Changing a minibinder against segregation and condensation protein B

The starting design was a 70-residue minibinder whose second helix lay against a largely hydrophobic surface of segregation and condensation protein B from Eubacteriales. Its first helix, a loop and its third strand made further contacts. All structures and binding effects described here were computed, and none was checked by experiment.

Target sequence: MLDQKTIEGIIEAMLFVHGDPLPLSKICEAIGMDESSVYAILESMMKKYSASDRGIQLRKIKDSYQFCTKQEYASYVSKIYVKHISQTLSNAAFETLAIIAYNEPVTKATIEQIRGVSSDSSVTKLLERNLIREAGKLDAPGRPVLYETTEEFLRCFGLSSLDELPPVDTLLNADKK

Starting binder: RRIVVEFDIDDVDEVIEYLLSLAESSEDDDDDIVIIINDGGDEYRLEFLARDLGVVMLKIVYFMRLRRRR

Structure prediction before any mutation:
């Protein structure tokens, strides 16, 4: 039986390499341990990272776990990702990303209604870049796919959550006083 | 320093291109940036610091697309 320090190291390595939220069940399967034991270790790790002066924290999202950067460092992190996006996204893809971020979860039809043009290639590019993902299907005829932004999107824009997006109303209230 | 740039509401591509180029060339997070967007006779003004550029780009692009709808 592996000791807790070794198990924590294994989990840390898996979360670091994976990047996205990793389900508890997948962690348990990889290590060969029961969910209650792994859950207790993950909760202990969350406390250790929360109390540390390190730049990352361990976050739980539903039944999954993920390393992410702390909110206080978001502006520094975003500097390197803004340049990356400028090198890899077309203007159409960037526009589509903005629409998804403000309307998620959202269907392609709604994106196209807002853009006025087809968004098939833009959605495909954003999926390839892991900036958006499928968020299920709308309960409507045709069961169209819903899209949402990812943790990679948050990292690229220096956000801890979508709640940090400035509301469109603040732009409308910006004036020349 | 202070950077002031003006666009028409229909210039979404130009806004994206300009702000991305500014993000690559800006050396000072405390540069003051003012974007003015003209829509027919209405003027929308947004002032922000260069360090907030990434997030503000999303907002500006989304706002302009909503107003321009076709």
């Amino acid at each position: 039986m592996l000791d807790q320090k070794t198990i924590e190291g294994i989990i840390e390595a898996m979360l670091f390499v994976h990047g996205d939220p990793l389900p508890l069940s997948k962690i348990c399967e990889a290590i060969g341990m029961d969910e209650s034991s792994v859950y207790a270790i993950l909760e202990s790790m969350m406390k250790k990272y929360s109390a540390s002066d390190r730049g990352i924290q361990l976050r739980k999202i539903k039944d999954s776990y993920q390393f992410c950067t702390k909110q206080e460092y978001a502006s520094y992190v975003s500097k390197i990702y803004v340049k990356h996006i400028s090198q890899t996204l077309s203007n159409a893809a960037f526009e589509t990303l903005a629409i998804i971020a403000y309307n998620e979860p959202v269907t392609k039809a709604t994106i196209e209604q807002i853009r006025g043009v087809s968004s098939d290639s833009s959605v495909t590019k954003l999926l390839e870049r892991n900036l958006i993902r499928e968020a299920g299907k709308l309960d409507a005829p045709g069961r169209p796919v819903l899209y949402e932004t990812t943790e990679e999107f948050l990292r690229c824009f220096g956000l801890s959550s979508l709640d940090e997006l400035p509301p469109v109303d603040t732009l409308l209230n910006a004036d020349k006083k | 320093r202070r950077i002031v740039v003006e666009f028409d509401i229909d210039d979404v591509d130009e806004v994206i291109e300009y702000l991305l180029s500014l993000a690559e060339s800006s050396e000072d997070d405390d540069d003051d940036i003012v974007i003015i967007i003209n829509d027919g006779g209405d003027e929308y003004r947004l002032e922000f610091l260069a360090r907030d550029l990434g997030v503000v780009m999303l907002k500006i692009v989304y706002f302009m697309r909503l107003r321009r709808r076709r």

The binder's Leu58 sat among the target's Phe94, Ala98, Phe153 and Phe157, and its Tyr62 against the target's Ile99, Tyr102, Asn103 and Val168. Each mutant was made from the best design so far, the incumbent, and compared with it. Below, changed residues belong to the binder and the residues they contact to the target.

The first mutant changed aspartate 13 to tyrosine, where the first helix grazed Asn91. This was predicted to diminish binding. The mutant could not be placed reliably on the target, so its contacts offered no explanation.

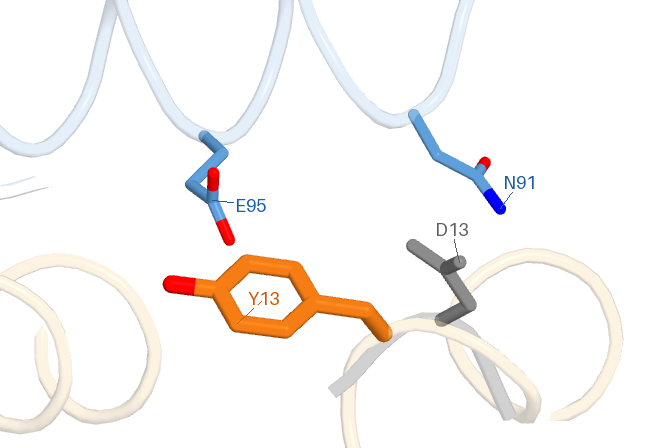
Aspartate 13 to tyrosine, overlaid on the earlier pose near Asn91 and Glu95, with the old side chain gray, the new one orange and target residues blue. Only one of the repeated predictions is pictured each time, with dashes for its possible hydrogen bonds; only those that persist from model to model count as bonds in the text.

Isoleucine 16 to threonine was paired with arginine 65 to lysine. The isoleucine had rested on Asn91, while the arginine lay against Ile114 and Arg115 and formed a salt bridge with Glu95. Predicted binding held steady. Threonine touched Asn91 and Phe94, and lysine kept the bridge and hydrogen-bonded to Arg115's backbone, so either positive side chain seemed adequate.

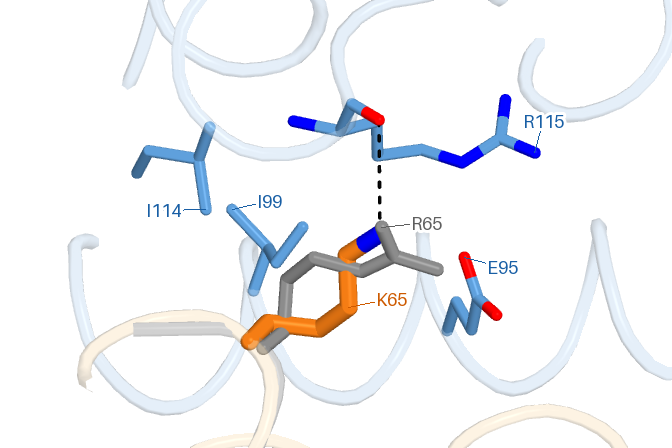
Arginine 65 to lysine, with Glu95, Ile114 and Arg115.

Next came leucine 46 to valine and phenylalanine 63 to leucine. Both old residues touched Leu171, and the phenylalanine also reached Val168 and Leu172. By the model, the mutant was about as likely to bind. Valine only brushed Leu171 and leucine retained just Val168, suggesting that this patch tolerated thinner packing.

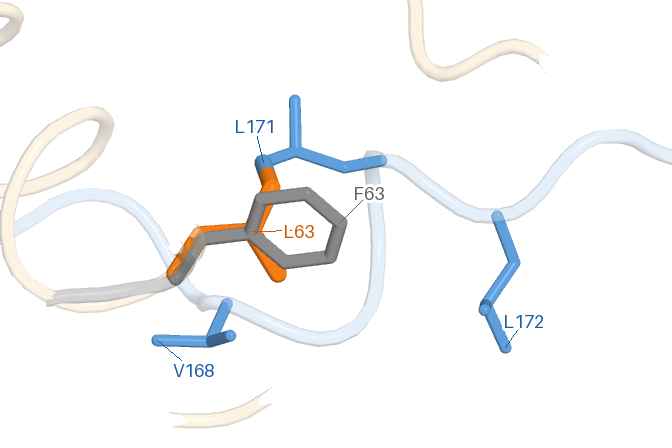
Phenylalanine 63 to leucine, with Val168, Leu171 and Leu172.

Glutamate 43 to tryptophan replaced a strand residue with no stable partner, and valine 55 to lysine replaced one that met Phe157, Leu159 and Pro166. The model saw little difference in binding. Tryptophan reached Lys177, while lysine kept only Leu159, so gains and losses may have cancelled.

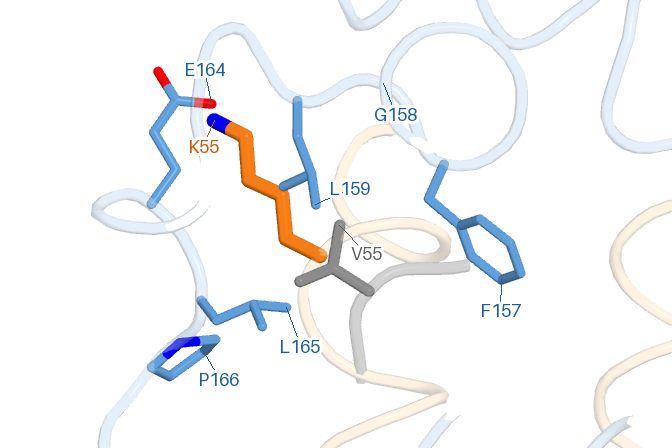
Valine 55 to lysine, with Phe157, Leu159 and Pro166.

Arginine 45, which skimmed Ala174, was changed to valine, along with phenylalanine 63 to tyrosine on the Val168, Leu171 and Leu172 patch. Binding was predicted to stay much the same. Valine remained peripheral, and tyrosine kept Val168 and Leu172, again suggesting latitude at position 63.

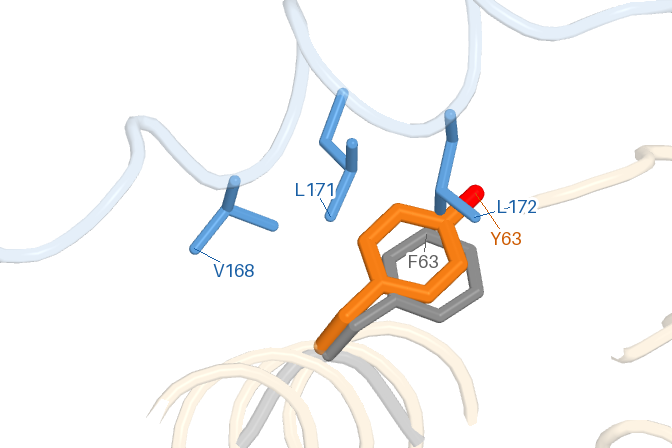
Phenylalanine 63 to tyrosine, with Val168, Leu171 and Leu172.

Another mutant combined arginine 45 to histidine, beside Ala174, with leucine 46 to glutamate, against Leu171. It was no more likely to bind, by the model, nor less. Histidine packed against Leu172 and Ala174 and made a backbone hydrogen bond with Leu172. Glutamate still touched Leu171, perhaps with its charge exposed to water.

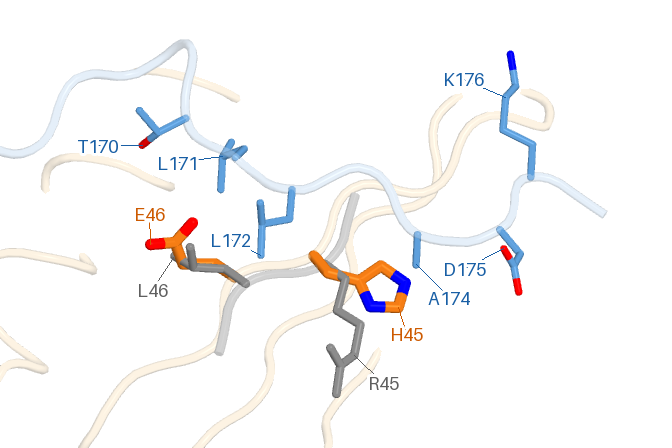
Arginine 45 to histidine and leucine 46 to glutamate, with Leu171, Leu172 and Ala174.

Isoleucine 60 to leucine altered a second-helix position without a consistent target contact. Predicted binding barely moved. Leucine found no partner either, and its similar size probably made it an easy substitute.

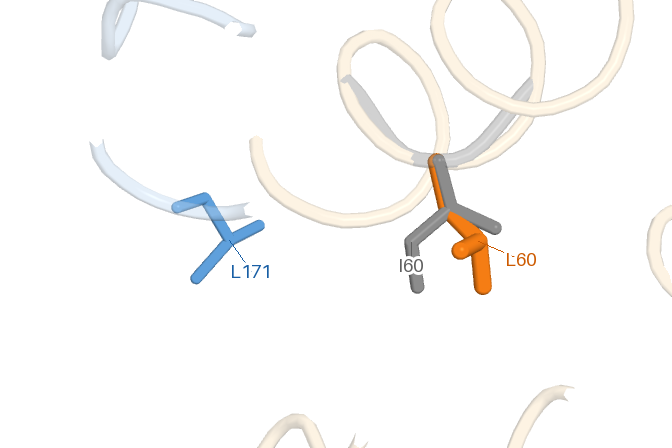
Isoleucine 60 to leucine, near Leu171.

Glutamate 17 to aspartate shortened a residue hydrogen-bonded to Asn91, and leucine 66 to arginine accompanied it at a position clear of the target. The pair left predicted binding unchanged. Aspartate preserved the bond and arginine gained no partner, so little differed locally.

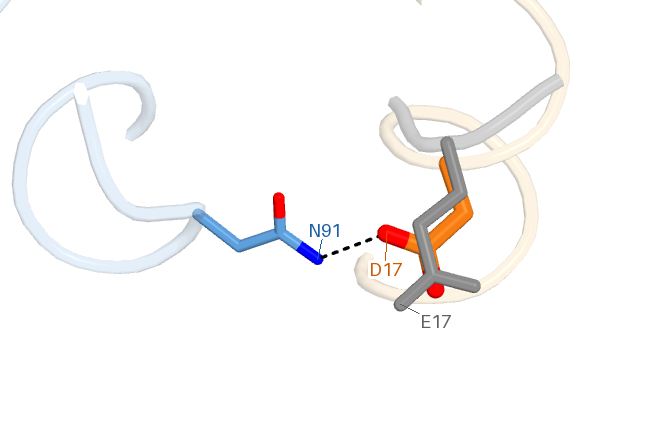
Glutamate 17 to aspartate, with Asn91.

Glutamate 43, lacking a regular contact, was then changed to aspartate. The model rated binding about equal. Aspartate only grazed Asp175, probably too lightly for their like charges to matter.

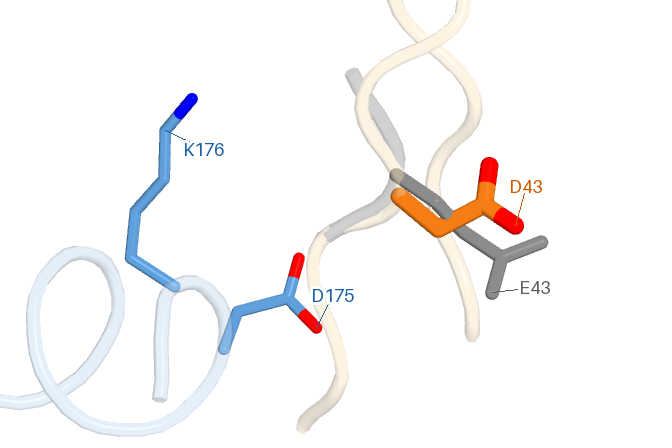
Glutamate 43 to aspartate, with Asp175 and Lys176.

Leucine 20 to methionine came with lysine 59 to glutamine. The leucine had leaned on Ser86, and the lysine had lain against Pro166 and Leu171 while hydrogen-bonding to Thr170. Together they were predicted to boost binding greatly, and this mutant became the incumbent. Methionine added packing against Phe94, while glutamine kept the lysine's contacts and added a hydrogen bond to Pro167's backbone. A flexible hydrophobic chain may suit the aromatic ring, and a neutral amide may cost less to bury than a charge. Neither change was tried alone, so the credit could not be divided.

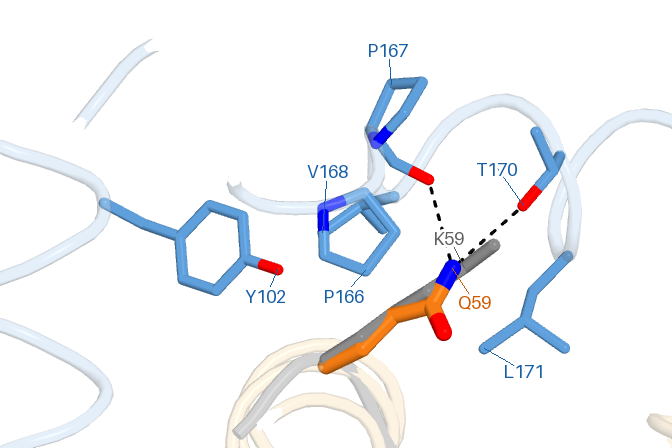
Lysine 59 to glutamine, with Pro166, Pro167, Thr170 and Leu171.

Aspartate 42 to glutamate lengthened a strand residue lying against Lys176. Modelled binding was essentially unaffected. The contact loosened, suggesting that it had contributed little.

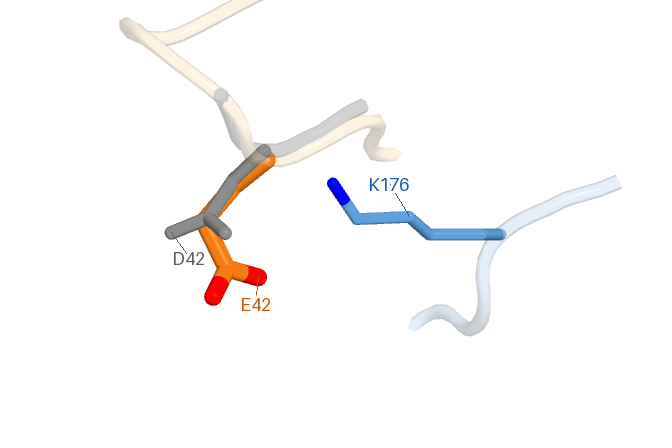
Aspartate 42 to glutamate, with Lys176.

Glutamate 27 to arginine, at a loop position free of the target, was combined with valine 55 to proline, against Phe157, Leu159 and Pro166. This mutant was more likely to bind, by the model, and took over as incumbent. Arginine made no lasting contact. Proline kept Leu159 and Pro166, and the binder's Leu58 now reached the target's Leu165. Proline may have steadied the start of the helix, though the charge reversal could also have contributed.

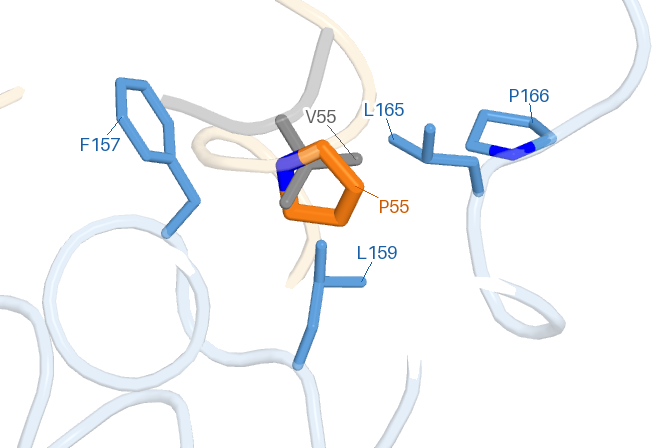
Valine 55 to proline, with Phe157, Leu159, Leu165 and Pro166.

Glutamate 17 to serine and glutamate 43 to phenylalanine followed, at residues that respectively hydrogen-bonded to Asn91 and brushed Asp175. Binding was predicted to remain level. Serine lost the bond, and phenylalanine only skimmed Asp175 and Lys177. A new backbone hydrogen bond between the binder's Asp13 and the target's Asn91 may have compensated.

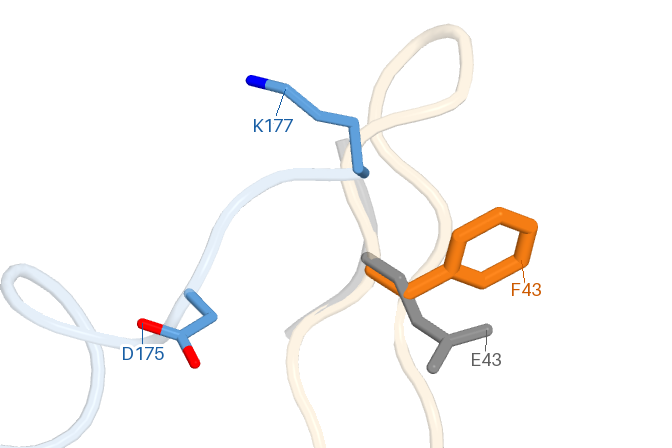
Glutamate 43 to phenylalanine, with Asp175 and Lys177.

Valine 12 to lysine altered a first-helix residue in faint contact with Glu95. The predicted effect on binding was negligible. Lysine formed a salt bridge with Glu95, but the cost of shedding water from both charges may have offset it.

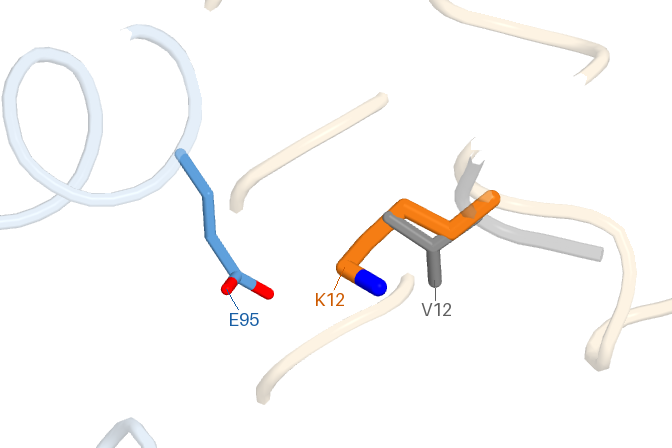
Valine 12 to lysine, with Glu95.

Aspartate 29 to glutamate extended the loop residue that formed a salt bridge with Lys79. By the model, binding was about as likely as before. Glutamate kept the bridge and hydrogen-bonded to Ser75, so either acid apparently served.

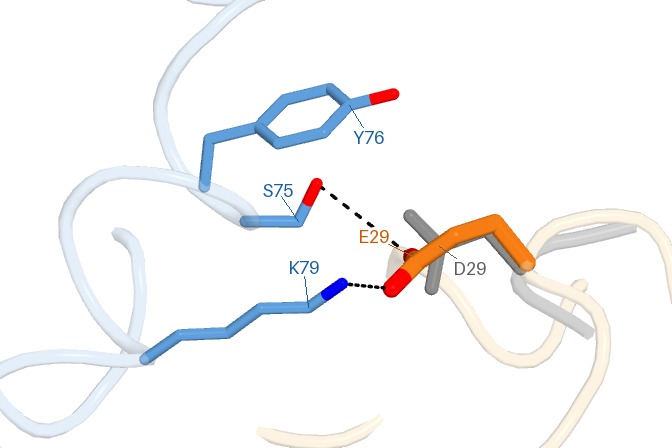
Aspartate 29 to glutamate, with Ser75 and Lys79.

Isoleucine 60, by now lightly touching Leu171, was changed to phenylalanine. This was predicted to diminish binding sharply. The ring gained no real contact, while the binder's Ile16 lost the target's Asn91 and Phe94, and its Glu17 lost the bond to Asn91. Since leucine had been tolerated, the larger ring may have crowded the binder's core and displaced the first helix.

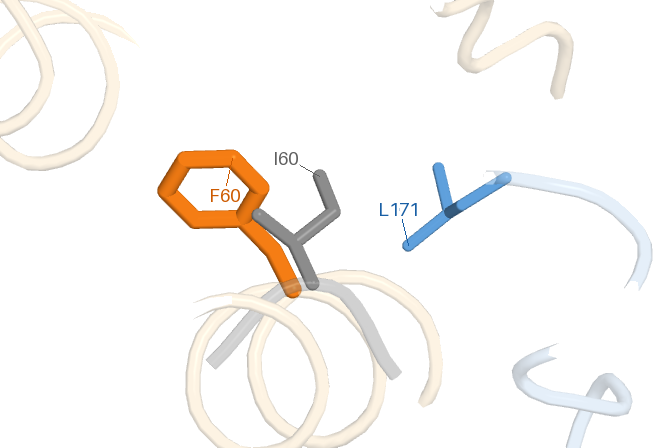
Isoleucine 60 to phenylalanine, near Leu171.

Arginine 69 to asparagine changed a residue near the end of the second helix that had no dependable partner. The change was predicted to boost binding, and the mutant became the incumbent. Asparagine hydrogen-bonded to Ile114's backbone, which its short amide probably held more readily than a long, mobile arginine.

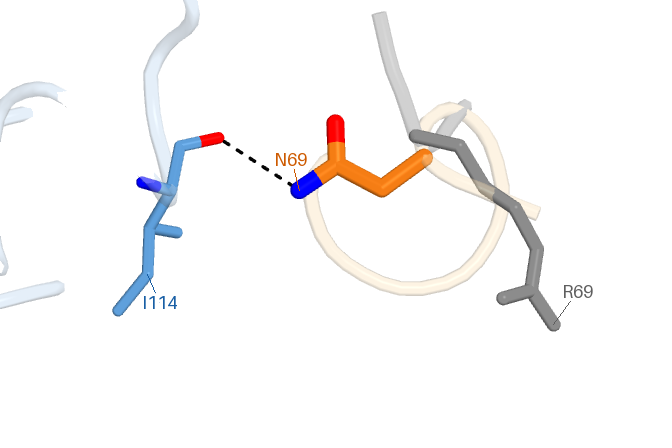
Arginine 69 to asparagine, with Ile114.

That mutant was the best overall, carrying Met20, Arg27, Pro55, Gln59 and Asn69. By the model, it was far more likely to bind than the starting design, and its interface was confidently placed.

Final binder: RRIVVEFDIDDVDEVIEYLMSLAESSRDDDDDIVIIINDGGDEYRLEFLARDLGPVMLQIVYFMRLRRNR

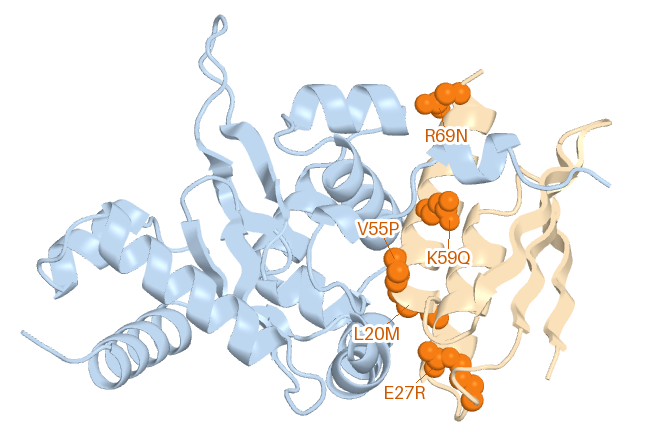
The final complex, with the target pale blue, the binder pale orange and side chains that differ from the start as orange spheres.

For this target, the predictions favored a helix presenting hydrophobic side chains. The binder's Met57, Leu58 and Val61 covered the target's Phe94 and its neighbors, while its Tyr62 filled the Ile99, Tyr102 and Val168 site and hydrogen-bonded to Asn103. These four were never varied, so their importance was inferred from contacts. The favored designs added methionine at binder position 20 against Phe94, proline at 55 beside Leu159 and Pro166, and neutral amides at 59 and 69 bonding to the target's backbone. Only Asn69 was shown to help on its own, and Arg27's role stayed unresolved.

Around that core, a positive residue at binder position 65 suited Glu95, an acid at 29 suited Lys79, and leucine or an aromatic served at 63. Changes along strand positions 42 to 46 and an extra salt bridge from position 12 brought no predicted gain. The changes to avoid were tyrosine at 13 and, above all, phenylalanine at 60, both bulky rings at positions that had hardly touched the target.